Mutating a minibinder against an ATP-dependent RNA helicase

The target was this sequence from an ATP-dependent RNA helicase of Endopterygota: MQAMPVMLQKKHSLLACAPTGSGKTAAFLVPIIRDLETPKKAGFRALIVCPTRELARQILRECSRLCEGMNFKLHLITKTQKAEEVYSPEKTRRFDILISTPNRICFLLSENLLDLSGVQWLADS

The starting minibinder had 76 residues: EPLSREELIRIIVGFLAIAYENSSSEEIAKVLAEIRKVFEKGKITREEIKKIEDKHYKDVEIEGNNVTFDPSKPKQ

This is the structural model for those sequences.
């Protein structure tokens, strides 16, 4: 049985839905972190979509805790003002994991500021 | 023609932007599970996604925009 979530790059797409407040955040984050193995400076490889900014911050803190000592680069989108000064495929290549509410992702995509072609994992929290 | 991985991601994120405000987590999970099943067969197309959206979101259209995420249109 494949673990949930399942990787997008395998023959099975993976969409993980973990209810907030279930105490199960580690259940979907650990498989993602283990599969990514190491930082690679190859842009975002995992995308975690959250319904609220508070949950996104909570996910960032938990992911940071789980990744302690592994040097993964996590990024939380906090604002979209002057986004071109912060975002481009080159400027975000150093990151591995993107965490955000969906409207901010959509905005950056519409402005061509975000490269998601390397994303192997998509999780809905 | 089958969607690329990036196109699928754009569609799913666009869906979530609307669904988080209009649907329960259980409804969202059903839609994502159907999308995953279609993707696992290796033939996920825009038309297949449209069928899934229509099946689950016919009642949502009345209050606002349909759950439509067309990756060719996010650039306005």
């Amino acid at each position: 049985m494949q673990a949930m979530p399942v990787m997008l790059q395998k023959k099975h797409s993976l969409l993980a839905c973990a209810p907030t407040g279930s105490g199960k955040t580690a259940a979907f984050l650990v498989p993602i972190i283990r599969d990514l193995e190491t930082p690679k400076k190859a842009g975002f490889r995992a995308l975690i979509v959250c319904p609220t900014r508070e949950l996104a911050r909570q996910i960032l803190r938990e992911c940071s805790r789980l990744c302690e000592g592994m040097n993964f680069k996590l990024h939380l989108i906090t604002k979209t003002q002057k986004a071109e000064e912060v975002y481009s495929p080159e400027k975000t290549r150093r990151f591995d994991i993107l965490i955000s509410t969906p409207n901010r992702i959509c905005f950056l995509l519409s402005e061509n500021l975000l490269d998601l072609s390397g994303v192997q994992w998509l999780a809905d929290s | 023609e089958p969607l690329s991985r990036e196109e699928l991601i754009r569609i799913i994120v666009g869906f979530l932007a609307i669904a988080y405000e209009n649907s329960s987590s259980e409804e969202i999970a059903k839609v994502l599970a159907e999308i995953r099943k279609v993707f696992e067969k290796g033939k996920i197309t825009r038309e297949e996604i449209k069928k899934i959206e229509d099946k689950h979101y016919k009642d949502v259209e009345i209050e606002g925009n349909n759950v439509t995420f067309d990756p060719s249109k996010p650039k306005q």

The site was largely hydrophobic. The binder's first helix laid Ile9, Ile12, Val13, Leu16 and Tyr20 across a target surface that included Val49, Pro102, Ile105, Val119 and Leu122. From the second helix, binder Leu32 reached the target's Leu15, Cys17 and acidic Asp124. All the structures and binding effects here were computed, not measured. Each design was compared with the baseline, the best design up to that point.

1. With serine 23 mutated to leucine, the binder was predicted to outperform the starting design. Neither side chain made steady target contact from this loop. Binder Arg36 gained packing against target Leu15, so the benefit may have been indirect. Leu23 entered the baseline.

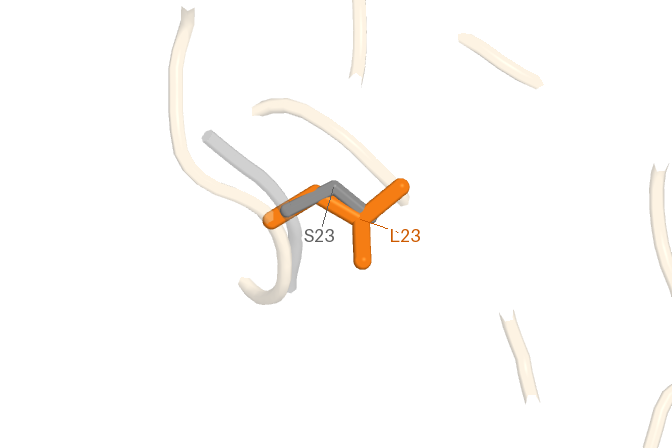
Serine 23 to leucine, with the old side chain gray and the new one orange; target residues, blue when present, are too distant to draw. These views use one predicted model apiece and draw its polar contacts as dashes; the discussion ignores those that don't recur across predictions.

2. After arginine 46 to lysine and proline 74 to leucine, predicted affinity was about level with the baseline. These positions, in the third helix and a loop, had no lasting target contact before or after. Neither mutation was kept.

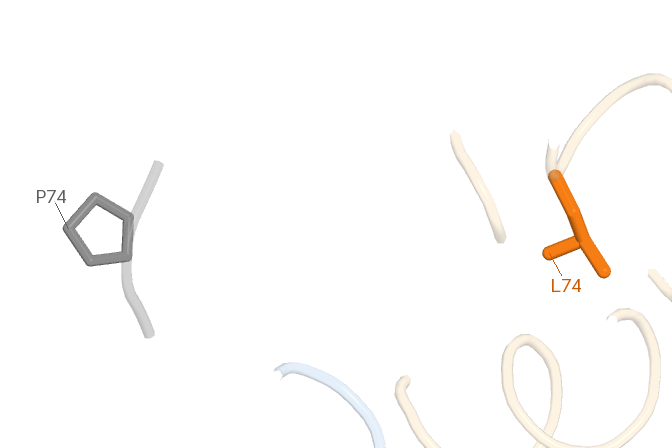
Proline 74 to leucine, with the old binder laid onto the new pose and no target residue nearby.

3. The computed binding call for leucine 32 to tyrosine with arginine 36 to glutamine, both in the second helix, was a loss. Tyrosine kept target Asp124 but exchanged Cys17 for Met4, Val6 and Leu15. Position 36 traded packing on target Leu15 for a hydrogen bond to the Ser13 backbone, and binder Ile12 also lost Leu15. The larger ring may have displaced useful packing, though the pair left the cause open. Both were dropped.

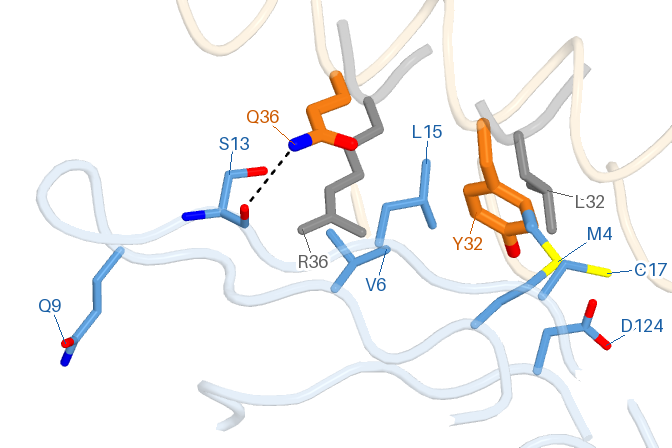
Leucine 32 to tyrosine and arginine 36 to glutamine, near target Met4, Val6, Ser13, Leu15 and Asp124.

4. Upon mutation of asparagine 66 to lysine and phenylalanine 69 to isoleucine, the complex was predicted to form about as readily. Strand position 66 had no steady contact either way. Loop position 69 gave up its contact with target Cys106, which apparently mattered little. The baseline stood.

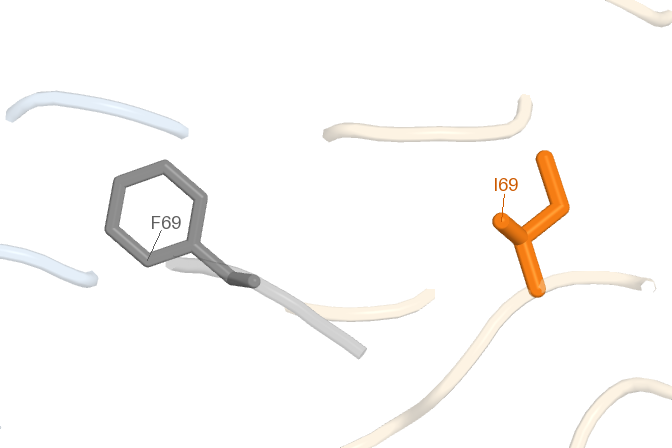
Phenylalanine 69 to isoleucine, with the old binder laid onto the new pose and no target residue nearby.

5. Isoleucine 44 to valine was roughly binding-neutral in the model and was not kept. Neither residue engaged the target from this loop. Binder Ile12 again lost target Leu15, this time without evident cost.

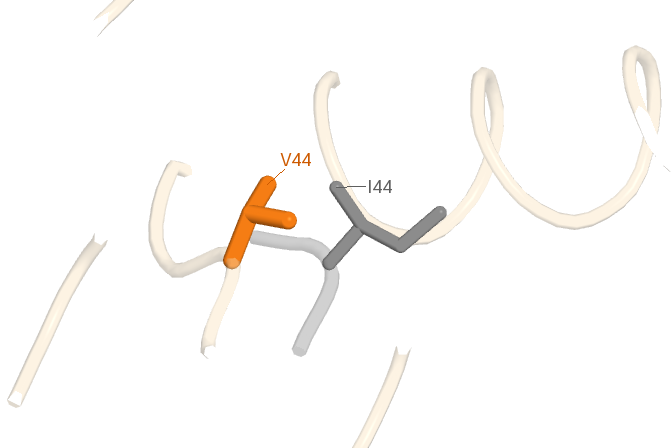
Isoleucine 44 to valine, with no target residue close enough to draw.

6. Carrying glutamate 6 to glutamine and leucine 16 to lysine, the binder was predicted to fall far short of the baseline. In the first helix, Glu6 had rested against target Leu116 and Ser117, and Leu16 against target Val49, Pro102 and Asp124. The mutant could not be placed reliably, so its contacts were unknown. Putting a charge into a mostly hydrophobic patch was a plausible cause, and the pair was discarded.

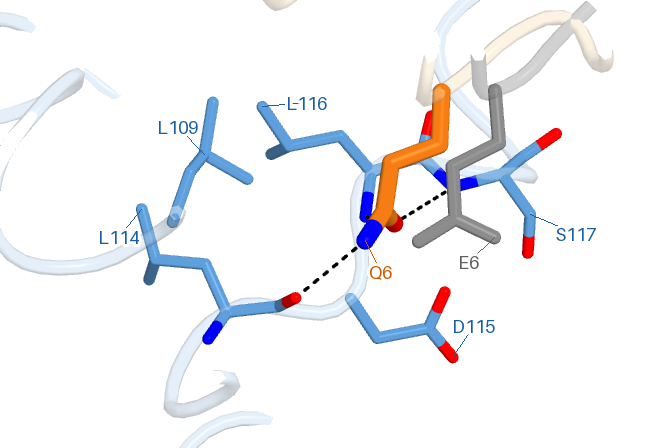
Glutamate 6 to glutamine, near target Asp115, Leu116 and Ser117.

7. After valine 67 to leucine, computed affinity stayed near parity with the baseline, which was retained. Neither side chain at this second-strand position held a target contact.

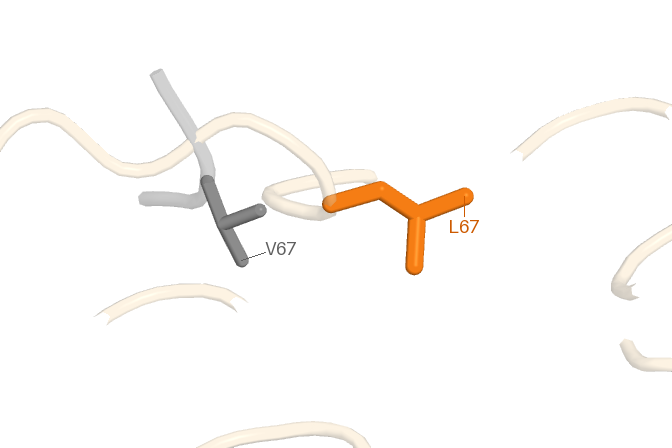
Valine 67 to leucine, with no target residue close enough to draw.

8. For arginine 5 to phenylalanine with leucine 32 to lysine, the binding prediction was a gain. Early in the first helix, Arg5 had only grazed the target, whereas phenylalanine packed against its Leu8, Gln9, Lys10, Val119 and Gln120. Lys32 left target Cys17 for Val6 and formed a salt bridge with Asp124. The pose shifted, bringing binder Ala17 and Glu21 to target Asn103, while binder Tyr20 lost its hydrogen bond to the target's Val49 backbone. Either the aromatic packing or the charge pair could have helped, and both mutations joined the baseline.

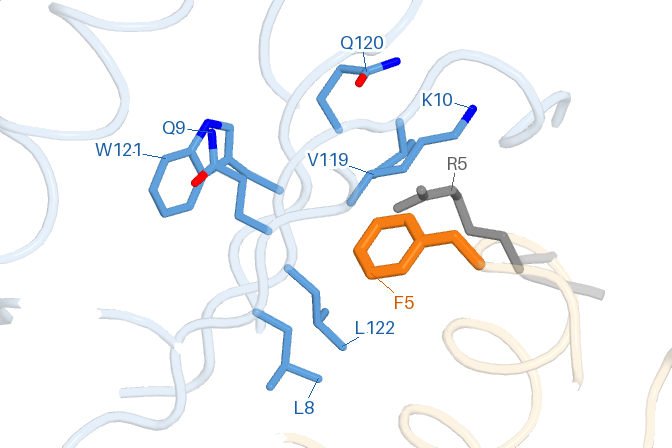
Arginine 5 to phenylalanine, near target Leu8, Gln9, Lys10, Val119 and Gln120.

9. With leucine 16 to glycine and alanine 17 to leucine, the complex was expected to form far less readily. Glycine lost target Val49 and Asp124 and scarcely reached Pro102, while Leu17 kept target Asn103 and swapped Pro102 for Cys106. Glycine probably left a gap and loosened the helix, which a larger neighbour could not repair. Both were rejected.

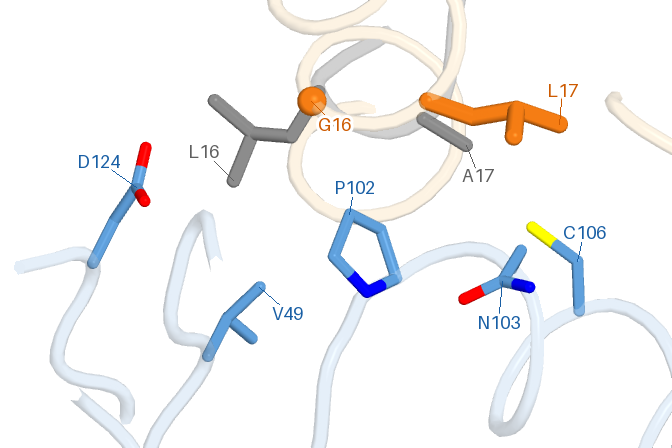
Leucine 16 to glycine and alanine 17 to leucine, near target Val49, Pro102, Asn103, Cys106 and Asp124.

10. Phenylalanine 5 to arginine with glutamate 6 to lysine was a predicted loss for binding. In a shifted pose, the ring's broad packing gave way to a hydrogen bond with the target's Ser117 backbone. Lysine removed the like-charge pairing with target Asp115 but lost Leu116 and Ser117. Lost packing at either position could have explained the result, and the baseline held.

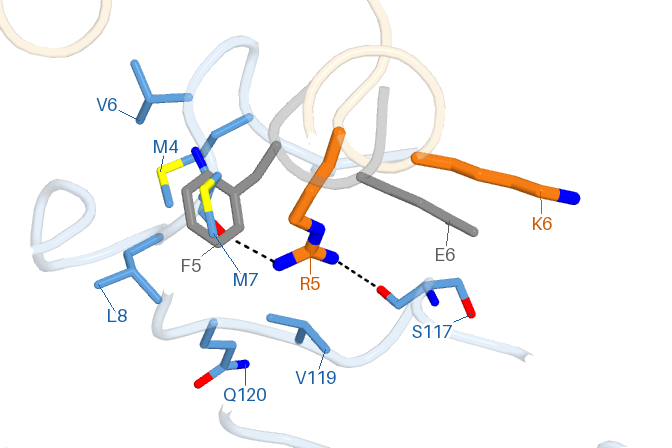
Phenylalanine 5 to arginine and glutamate 6 to lysine, near target Leu8, Ser117, Val119 and Gln120.

11. The binder bearing phenylalanine 5 to glutamine and arginine 10 to tyrosine underperformed the baseline in modelled binding. Glutamine replaced the ring's packing with a hydrogen bond to the target's Val119 backbone, and the pose moved. Tyr10 touched target Leu109, as arginine had. This again suggested that the ring at position 5 was useful, and neither mutation was kept.

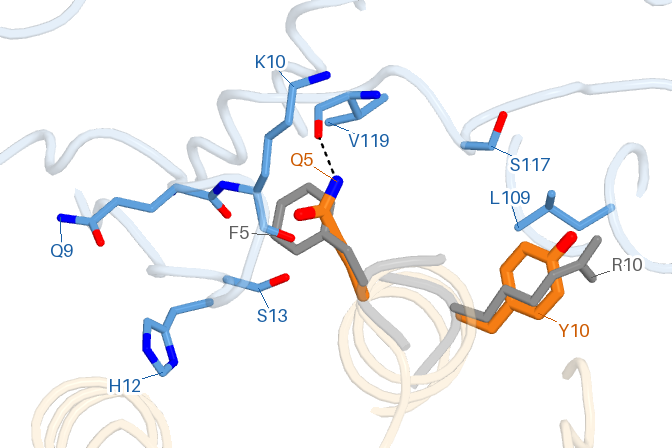
Phenylalanine 5 to glutamine and arginine 10 to tyrosine, near target Gln9, Lys10, Leu109 and Val119.

12. After glutamate 21 to leucine and lysine 32 to glutamine, predicted affinity fell far below the baseline. Position 21, late in the first helix, lost its hydrogen bond to target Asn103. Gln32 stayed on target Val6 but replaced the Asp124 salt bridge with a hydrogen bond. Weakening both polar links together may have been costly, and the pair was dropped.

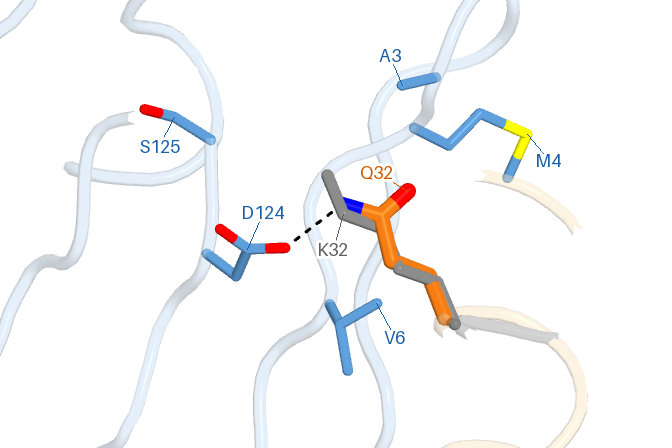
Lysine 32 to glutamine, near target Val6 and Asp124.

13. The computed call for leucine 16 to proline with lysine 32 to arginine was a large loss in binding. Proline held none of leucine's contacts, and the pose shifted, although Arg32 preserved the salt bridge to target Asp124. Proline, which disrupts helices, was the likelier cause. The baseline was unchanged.

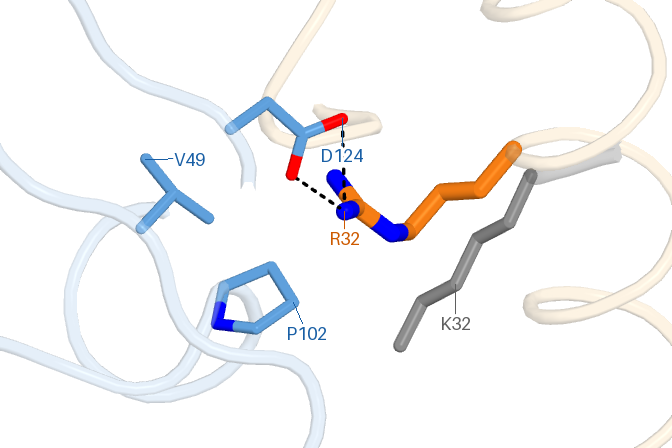
Lysine 32 to arginine, with the old binder laid onto the new pose, near target Val49, Pro102 and Asp124.

14. Upon mutation of alanine 17 to arginine, the modelled complex formed about as readily. Arginine kept target Pro102 and Asn103 and added Cys106. The pose shifted, adding contacts elsewhere but breaking others, including binder Glu21's hydrogen bond to target Asn103. These changes may have cancelled out, and alanine stayed.

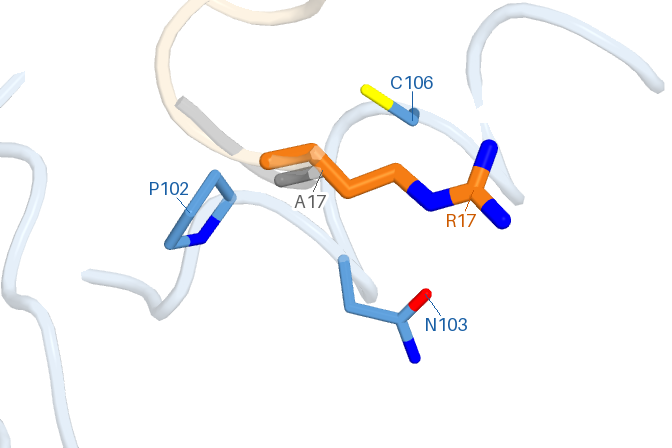
Alanine 17 to arginine, near target Pro102, Asn103 and Cys106.

15. Glutamate 6 to methionine with valine 13 to leucine was a computed loss for binding. Methionine kept target Leu116 but not Ser117, while leucine met target Pro102 and Ile105, as valine had. The pose moved, and binder Phe5 lost target Leu8, Gln9 and Lys10. Extra bulk in mid-helix may have levered the ring away. Neither mutation was adopted.

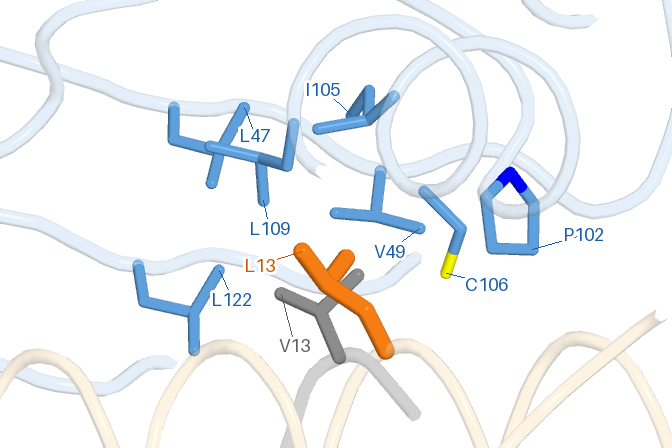
Valine 13 to leucine, near target Val49, Pro102, Ile105 and Leu122.

16. With arginine 10 to valine, the binder roughly matched the baseline in predicted binding. Both side chains lay against target Leu109, suggesting that this contact needed neither length nor charge. Arginine remained.

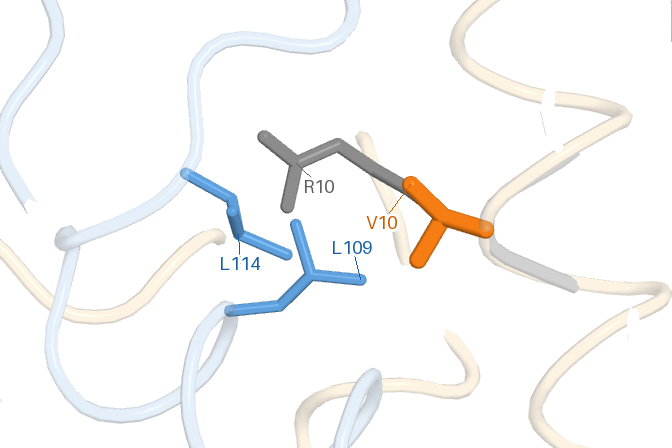
Arginine 10 to valine, near target Leu109 and Leu114.

17. After lysine 32 to leucine and glutamate 53 to isoleucine, the binder showed a large gain in predicted affinity. Leucine gave up the salt bridge but packed against target Val6 and Asp124. Binder Tyr20 regained its hydrogen bond to the target's Val49 backbone and its packing on Val49 and Cys50, while contacts to target Asn103 disappeared. Better seating of Tyr20 may have outweighed the lost polar links. Position 53, in the third helix, had no steady contact either way, but could have contributed indirectly. Both mutations entered the baseline.

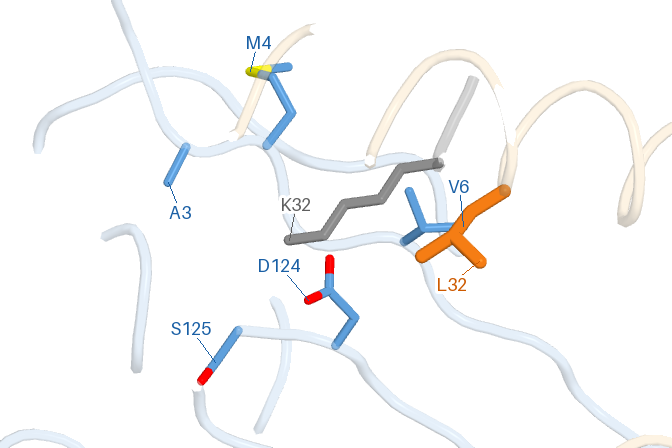
Lysine 32 to leucine, near target Ala3, Val6 and Asp124.

18. For alanine 17 to tyrosine with arginine 36 to phenylalanine, the binding prediction was a loss. Tyr17 added target Asn103 to Pro102, and Phe36 extended from target Leu8 to Val6, Met7 and Leu15. However, binder Ile9 lost target Leu122, so the added bulk may have disturbed the central packing. Both were rejected.

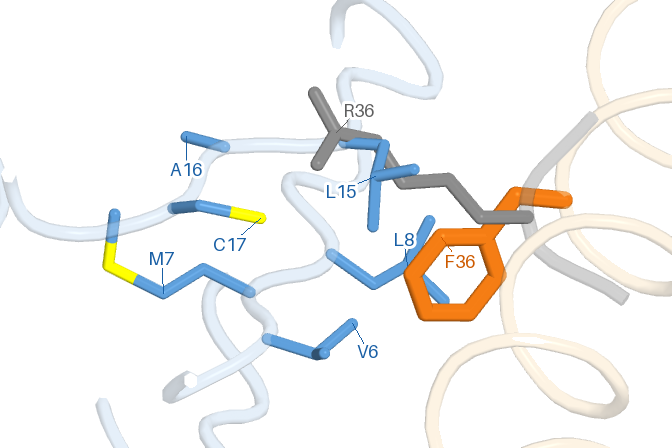
Arginine 36 to phenylalanine, near target Val6, Met7, Leu8 and Leu15.

Design 17 was the best overall, with a confidently modelled interface and far better predicted binding than the start. It carried arginine 5 to phenylalanine, serine 23 to leucine and glutamate 53 to isoleucine: EPLSFEELIRIIVGFLAIAYENLSSEEIAKVLAEIRKVFEKGKITREEIKKIIDKHYKDVEIEGNNVTFDPSKPKQ

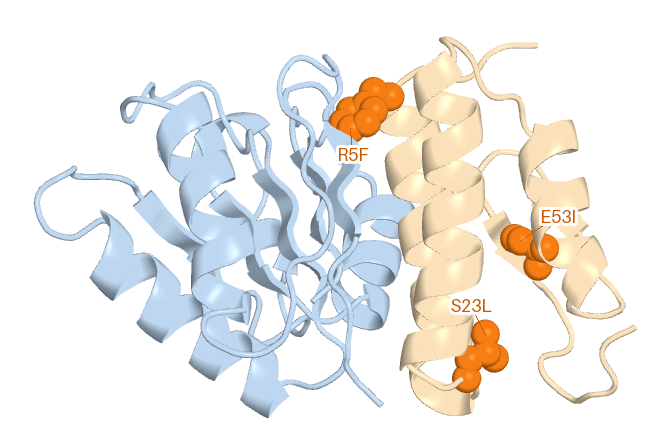
The final complex, with the target pale blue, the binder pale orange and side chains that differ from the start as orange spheres.

So what did this target want? The predictions favored a hydrophobic face on the binder's first helix: an aromatic ring at position 5 near target Leu8 and Val119, aliphatic side chains at 9, 12, 13 and 16, and Tyr20 hydrogen-bonding to target Val49 and Asp124. Positions 9, 12 and 20 were never mutated, so their roles rested on contacts alone. At binder position 32, the best design had leucine and needed no salt bridge there. Its Leu23 and Ile53 made no steady target contact, while position 10 tolerated valine and position 17 arginine.

The predictions argued most strongly against lysine, glycine or proline at binder position 16. They also disfavored polar replacements for Phe5, replacing Glu6 despite its acidic neighbour on the target, extra bulk at 13, and rings at both 17 and 36, although each of these warnings came from paired mutations.